# Tuning a minibinder against SsrA-binding protein

A tyrosine sits on a strand of SsrA-binding protein, in a patch where small hydrophobic side chains mingle with lysines. This patch, on a protein from unclassified Elusimicrobiota, is the site for our 70-residue minibinder. Every structure and binding effect here is a prediction, not a measurement, and may be mistaken.

Target sequence: MAEDNKRVVVRNRGVFHEYSITEIYNAGIVLKGSEVKSLRQSRASLKDSYCKIEGGEIFIYNLYISPYEQSKAFTPNPKRKRKLLLHKQEINRLIGKTTQRGLALVPVEIYFEKSQYAKVAVGVAKKKKSYDKREAIKLRDIEREIRGVRGV

Starting binder: MKVILTKERFRALLEHAKKHMTAASAEALFDAYFPDGPDEIELDKEDANNLLGIIYYFMGGEEAEEARAQ

Predicted complex (target, then binder):
Amino acid sequence: MAEDNKRVVVRNRGVFHEYSITEIYNAGIVLKGSEVKSLRQSRASLKDSYCKIEGGEIFIYNLYISPYEQSKAFTPNPKRKRKLLLHKQEINRLIGKTTQRGLALVPVEIYFEKSQYAKVAVGVAKKKKSYDKREAIKLRDIEREIRGVRGV
Amino acid sequence: MKVILTKERFRALLEHAKKHMTAASAEALFDAYFPDGPDEIELDKEDANNLLGIIYYFMGGEEAEEARAQ
């Protein structure tokens, strides 16, 4: 019932194959005018996107938002870095979590709250899928690991 | 319909939003809309709803309602 006002417009489906998501934080996002229109039409992609804390703030990288229309000279870069907006307490909490080994911040989906403003669901994730990739790397990394071993 | 947002009004809204938003985030919003020049910007209704909705989300209910009435 209360969830009827949430409209998901972009999903990061590949993230569930690479990570185990343990928590979700719902962030605002700093957009430039025409970008919100493209998002409402689901003309965006979270493929290969990730979030990162820099200087006590959180950013989303590799979020693609398609140009909406031929705007004047102020068309933003479709893949520009964008700042996410969280309450101060949430940022502090995420800083603590991302200092742990193996925890990453990954965008799970973008949605419109109450059909008015865009938010990004940010997942706190563990790299469980990297264990599966160790077998795929096994042949190449054996040579490098042999070089890296020192009289252990 | 278009909404005219002055630099001064936007700063005032951001000062209220800083109750919950970091100062750096508020400045990033300001710089996204007023990077270097005009004292006003013009937003269509959809863009204004998105921007103001995010700002109001960080203000708290009572302050957001007062700002919306202006």

That tyrosine is the target's Tyr117, and the binder's third helix lies against it. The binder's first helix meets the target's His87 and Lys88, while its second runs past Val30 and Lys83. Each mutant is built on the current lead, initially the starting binder, and compared with it. Mutations always refer to the binder.

## A24E and L29E

Both mutations put glutamate into the second helix. Binder Ala24 rests against the target's Glu57 and makes a backbone hydrogen bond to Lys83, while binder Leu29 packs against Val30.

The mutant badly underperforms in silico, with no reliable binding pose. Placing one acid beside another, or a charge against valine, could each be responsible.

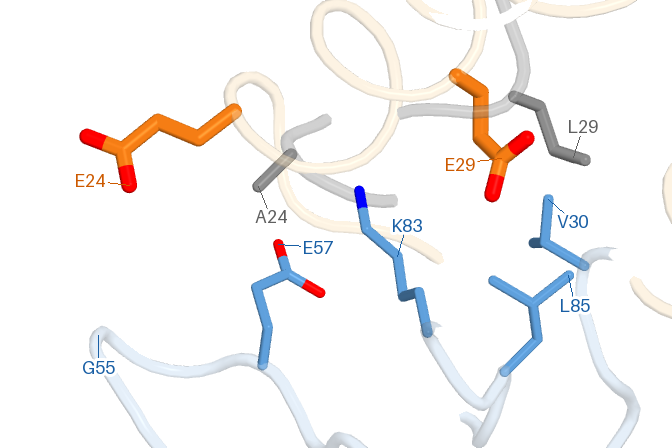
L29E and A24E near target Val30, Glu57 and Lys83, with old side chains in gray, new ones in orange and target residues in blue. The close-ups each come from a single predicted structure, whose polar contacts are dashed; the text goes by what most predictions agree on, which may be fewer bonds.

## A24E and D47Y

A24E is now paired with a mutation in the third helix, where binder Asp47 only grazes the target's Gly33, Val36 and Lys37.

The modelled interface deteriorates sharply, and again no trustworthy pose emerges. A24E is common to both failures, but a bulky tyrosine might also crowd the target's Gly33 loop.

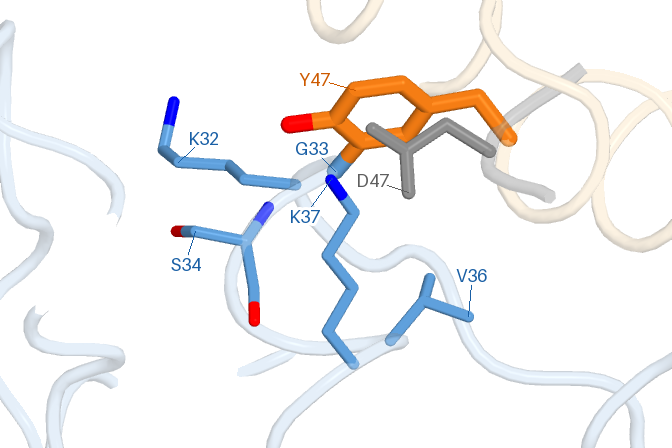
D47Y beside target Gly33, Val36 and Lys37.

## Y57E

Binder Tyr57 leans on the target's His87 and hydrogen-bonds to Lys119. This mutant trades its ring for an acid.

Predicted affinity increases, and Y57E enters the current lead. Binder Glu57 forms a salt bridge with Lys119, packs against it and Tyr117, hydrogen-bonds to Tyr117, and makes a backbone hydrogen bond to His87. A carboxylate probably suits this spot because it can pair with the lysine's charge while accepting a hydrogen bond from the tyrosine.

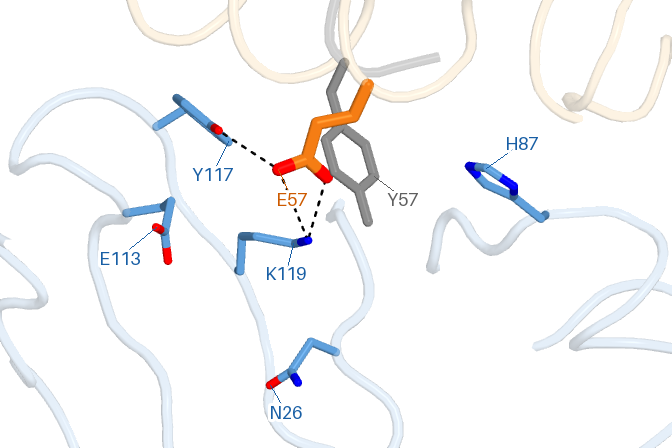
Y57E among target His87, Tyr117 and Lys119.

## N50Q

Binder Asn50 sits against the target's Val36 and Tyr117 and hydrogen-bonds to the backbone of Ala118. Glutamine offers the same amide on a longer arm.

Predicted affinity is essentially unchanged, so Asn50 stays. Gln50 keeps those contacts and adds packing with Leu31 and Ala118, but binder Glu46 loses a backbone hydrogen bond to Arg40. The gain and loss may cancel.

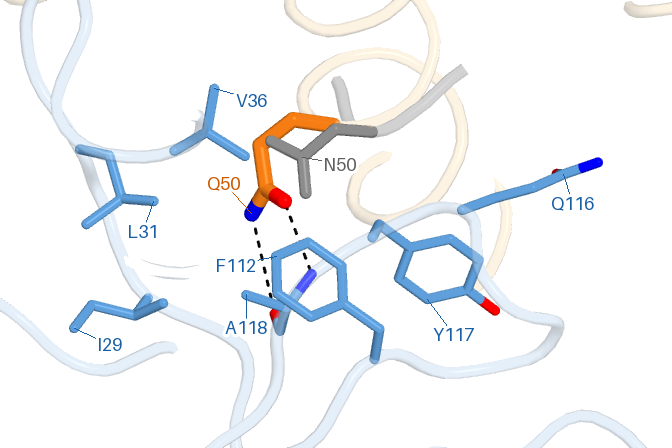
N50Q with target Leu31, Val36, Tyr117 and Ala118.

## G53N and I54S

These neighbors both face the target's Tyr117: binder Gly53 brushes it, and Ile54 packs against it.

The pair is computed to be unfavorable and is dropped. Asn53 gains packing with Tyr117 and a hydrogen bond to Gln116, while Ser54 only skims Tyr117 and Ala118. Lost hydrophobic contact may outweigh the gains in this setting, though the two effects cannot be separated.

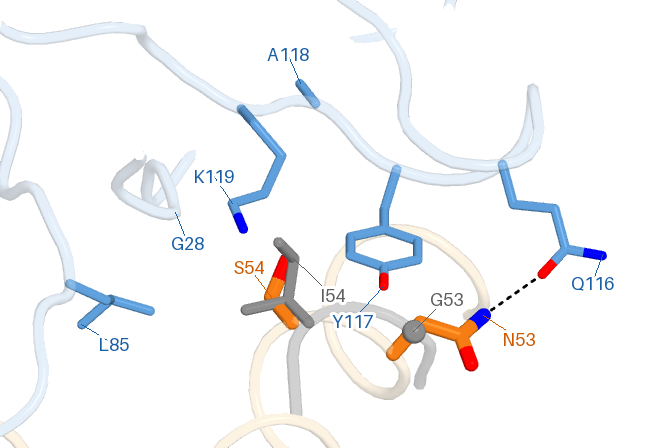
I54S and G53N near target Gln116, Tyr117 and Ala118.

## D47E and G53N

In the current lead, binder Asp47 forms a salt bridge with the target's Lys37, and Gly53 is still scarcely in contact with Tyr117. Both get larger side chains.

This mutant outperforms the lead in silico, and both mutations carry forward. Glu47 gives up the salt bridge to pack against Lys32 and hydrogen-bond to the backbone of Gly33, while Asn53 settles on Tyr117. Binder Glu46 gains packing with Val36 and Lys37, and binder Thr22 and Ala24 loosen their hold on the target's Glu57. The third helix may be better seated, but neither mutation can take sole credit.

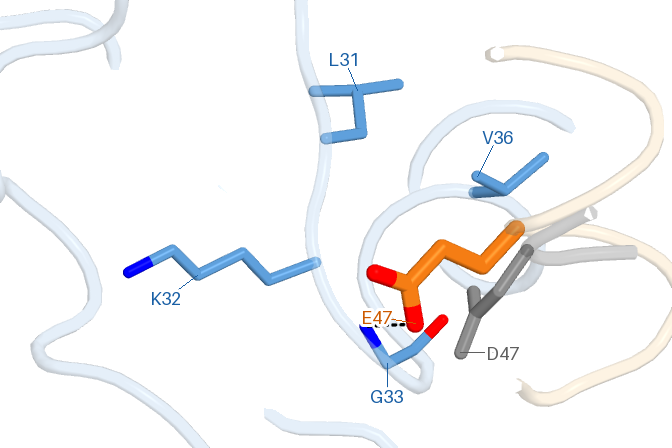
D47E near target Lys32 and Gly33, with the old binder laid onto the new pose.

## A24L and I54V

Binder Ala24 now lies at the fringe of the target's Gly55 and Glu57, and Ile54 packs against Gly28, Ile29 and Leu85. One side chain grows and the other shrinks.

The modelled interface is neither better nor worse, and the lead stands. Leu24 reaches the target's Gly56 and Glu57, while Val54 keeps Gly28 and Leu85 but loses Ile29. Either both swaps matter little or they offset each other.

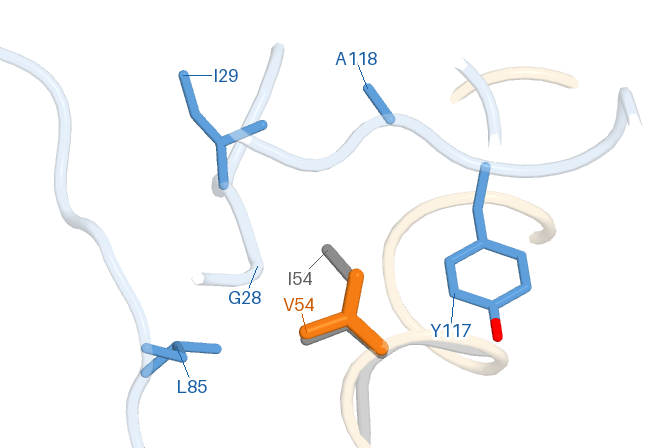
I54V facing target Gly28, Ile29 and Leu85.

## H20D

Binder His20, in the first helix, packs against the target's His87 and shares a backbone-to-backbone hydrogen bond with Lys88.

With aspartate here, predicted affinity decreases steeply, so His20 is kept. Asp20 retains both contacts, leaving the local picture unable to explain the drop. Farther away, binder Thr22, Ala24 and Ser25 engage the target's Glu57, while binder Glu47 lets go of Lys32 and Gly33, hinting that the whole binder shifts.

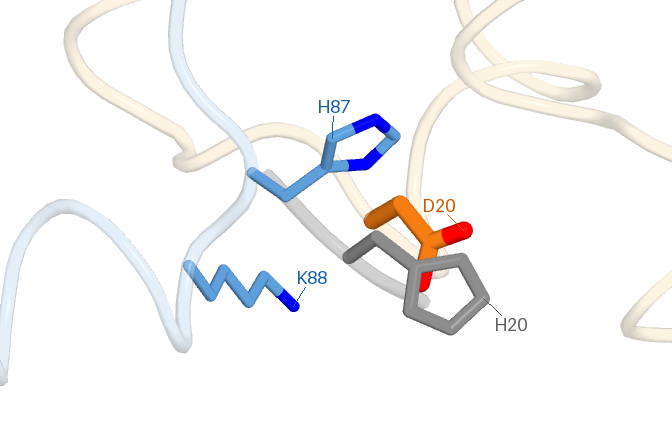
H20D next to target His87 and Lys88.

## E47R

Binder Glu47 lies along the target's Lys32 and hydrogen-bonds to the backbone of Gly33. Arginine reverses its charge.

The mutant underperforms in silico and is set aside. Arg47 still bonds to Gly33 but loses Lys32, and binder Asn49 and Asn50 lose hydrogen bonds to the backbones of Gln116 and Ile29. A positive charge is probably unwelcome near the target's Lys32 and Lys37.

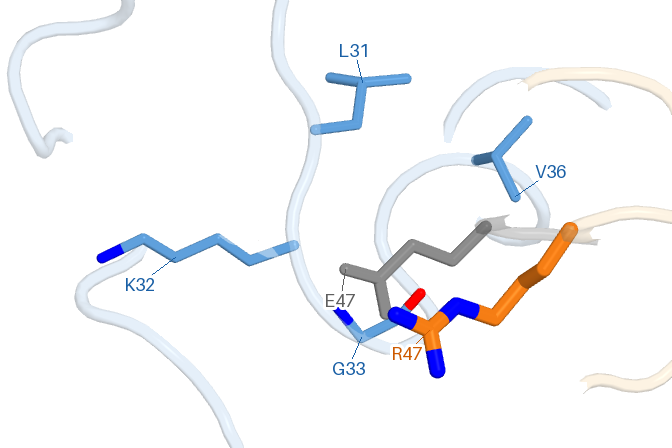
E47R beside target Lys32 and Gly33.

## E57Y

This mutation restores the original tyrosine in place of binder Glu57, which engages the target's His87, Tyr117 and Lys119.

The reversal is computed to be strongly unfavorable, and glutamate remains. Tyr57 manages only to pack against His87. With the swap now tested alone in both directions, the salt bridge to Lys119 and hydrogen bond to Tyr117 look like the source of glutamate's advantage.

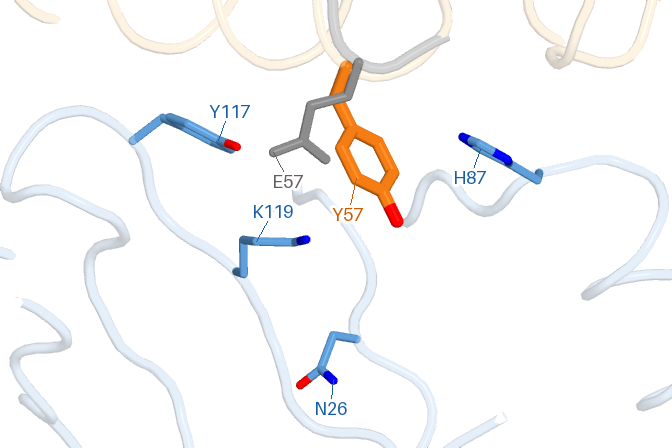
E57Y with target His87, Tyr117 and Lys119.

## K18D and E47W

Binder Lys18 makes a backbone hydrogen bond to the target's Lys88, and Glu47 holds the loop at Lys32 and Gly33. They become an acid and a large aromatic, respectively.

The modelled interface deteriorates drastically, leaving no credible pose, and the pair is discarded. Tryptophan may be too bulky for this loop, as tyrosine may have been, but K18D could also contribute.

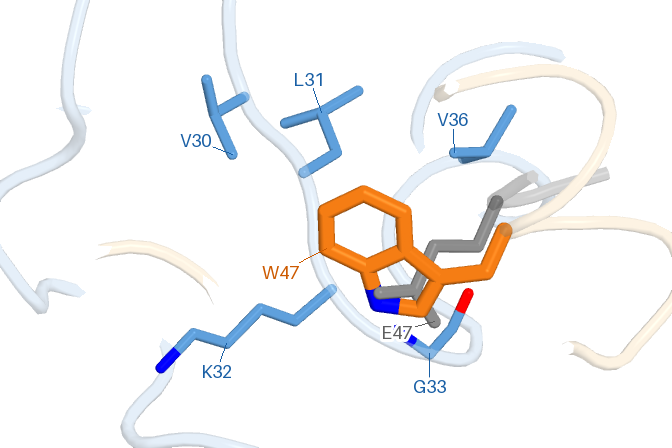
E47W near target Lys32 and Gly33, with the mutant laid onto the earlier design's pose.

## E47K

Lysine alone now replaces binder Glu47, the partner of the target's Lys32 and Gly33.

Predicted affinity decreases greatly, and the binder finds no convincing placement. Together with arginine, this points to repulsion by nearby target lysines. Arginine may fare less badly because it keeps the hydrogen bond to Gly33. Glu47 stays.

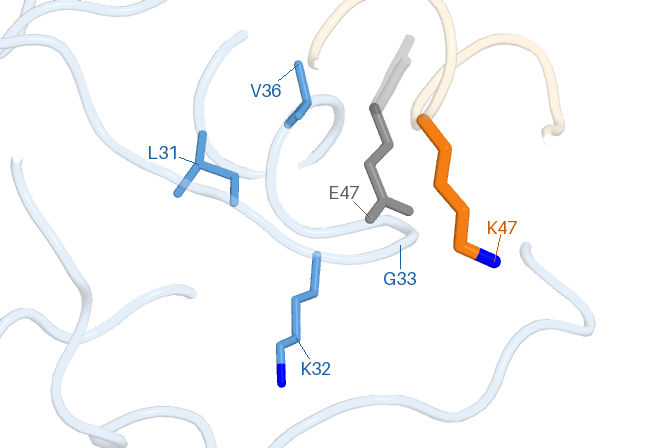
E47K by target Lys32 and Gly33, with the mutant laid onto the earlier design's pose.

## E46K and F58Y

Binder Glu46 packs against the target's Val36 and Lys37 and forms a salt bridge with Arg40. Binder Phe58 nestles against Leu85, Leu86 and His87.

In silico, the mutant underperforms by a wide margin, and neither mutation is kept. Lys46 preserves the packing but loses the salt bridge, while Tyr58 holds its contacts and adds hydrogen bonds to the backbones of Leu85 and Leu86. A positive charge beside Lys37 and Arg40 is the likelier problem, although burying the new hydroxyl could carry a cost too.

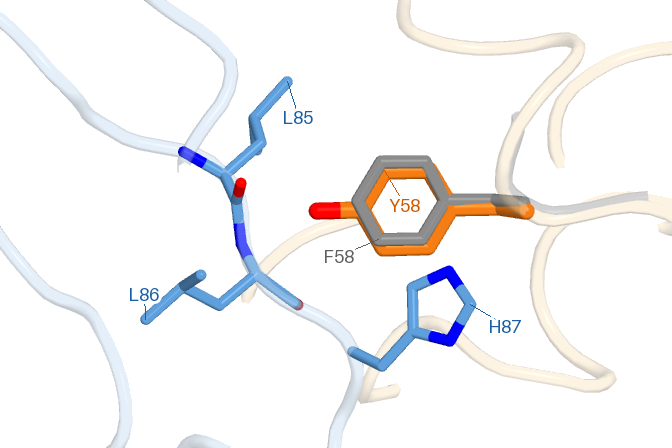
F58Y against target Leu85, Leu86 and His87.

## E47Y and I54K

Tyrosine replaces binder Glu47 at the target's Lys32 and Gly33, and lysine replaces binder Ile54 against Gly28, Ile29 and Leu85.

The combination is computed to be highly unfavorable and yields no dependable pose, so the lead is unchanged. Either mutation might suffice: one puts a ring against the loop, and the other brings a charge to a nonpolar patch.

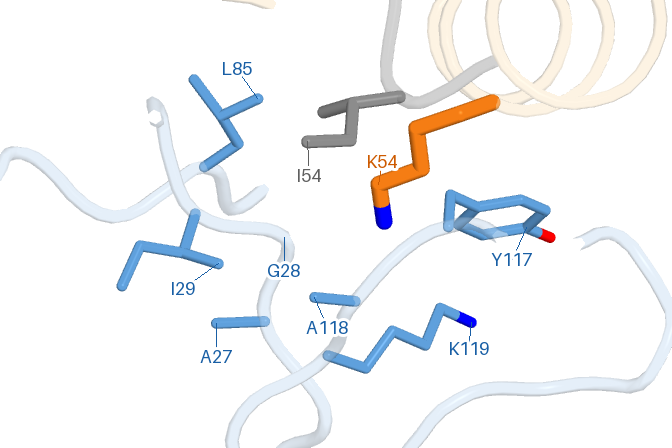
I54K facing target Gly28, Ile29 and Leu85.

## N53Q

Binder Asn53 rests on the target's Tyr117, and glutamine extends it by a methylene.

The two designs are about level in silico, and Asn53 is retained. Gln53 packs against the same ring, suggesting that either amide can cover it.

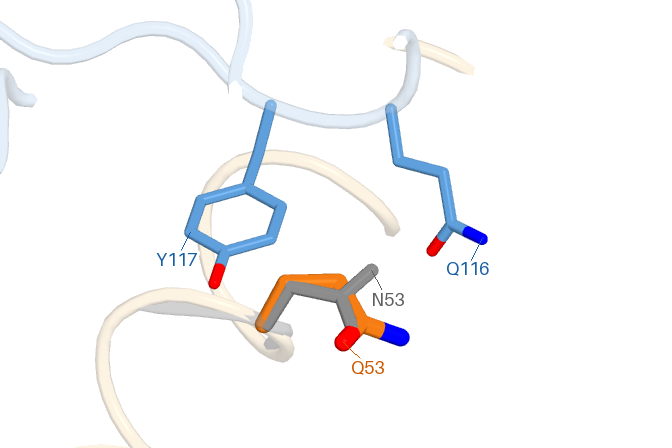
N53Q near target Gln116 and Tyr117.

## E46Q and I54S

E46Q neutralizes the binder residue that pairs with the target's Arg40 and lies on Val36 and Lys37. I54S shrinks the one packed against Gly28, Ile29 and Leu85.

The modelled interface improves, and this mutant becomes the current lead. Gln46 keeps its packing and exchanges the salt bridge for a hydrogen bond to Arg40, while Ser54 makes only glancing contacts. Binder Thr22 gains a hydrogen bond to the backbone of Gly56, and Ser25 gains one to Lys83.

The binder may be settling differently, but the contacts do not reveal which mutation helps. I54S also appeared in an unfavorable pair, so its effect may depend on its neighbors.

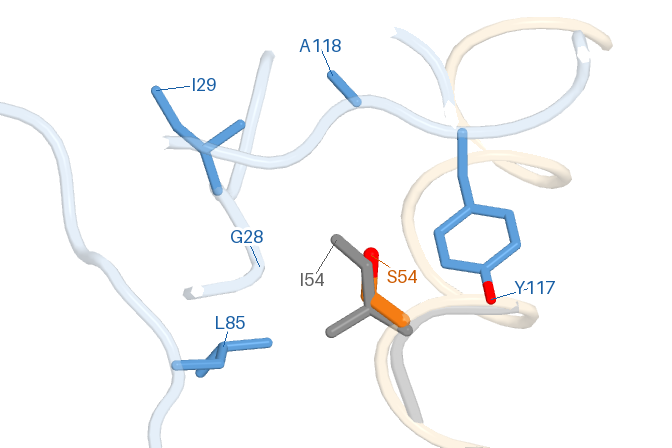
I54S with target Gly28, Ile29, Leu85 and Tyr117.

## The resulting design

The best design overall carries E46Q, D47E, G53N, I54S and Y57E, all in the third helix. It far outperforms the starting binder in silico, and its interface is predicted with confidence.

Final binder: MKVILTKERFRALLEHAKKHMTAASAEALFDAYFPDGPDEIELDKQEANNLLNSIYEFMGGEEAEEARAQ

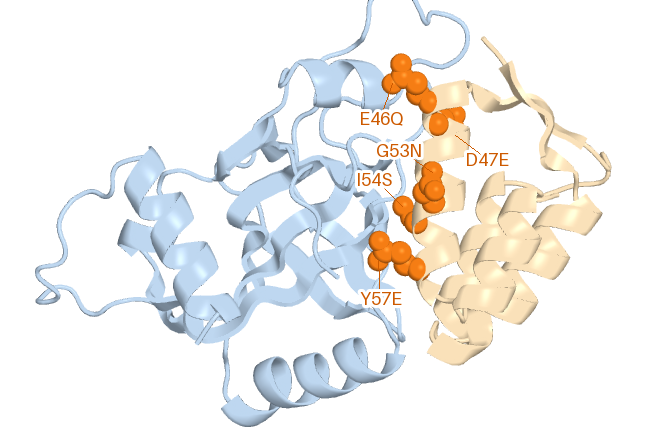
The whole final complex, with the target in pale blue, the binder in pale orange and side chains that differ from the start as orange spheres.

## What this target wants

The predictions most clearly favor glutamate at binder position 57, paired with the target's Lys119 and Tyr117. They also favor an acid at 47, where the best design's glutamate meets Lys32 and Gly33. Amides of either length suit positions 50 and 53 around Tyr117, and position 46 accommodates glutamate or glutamine facing Arg40.

Histidine at binder position 20 is favored over aspartate beside the target's His87. The best design also keeps binder Phe58 against Leu85, Leu86 and His87, and Leu29 against Val30, though neither was varied alone. Position 54 accepts isoleucine, valine or, in the right company, serine.

Above all, the predictions disfavor a positive charge at binder position 47. With less certainty, because these mutations came in pairs, they argue against aromatics at 47, lysine at 46 or 54, and glutamate at 24 or 29.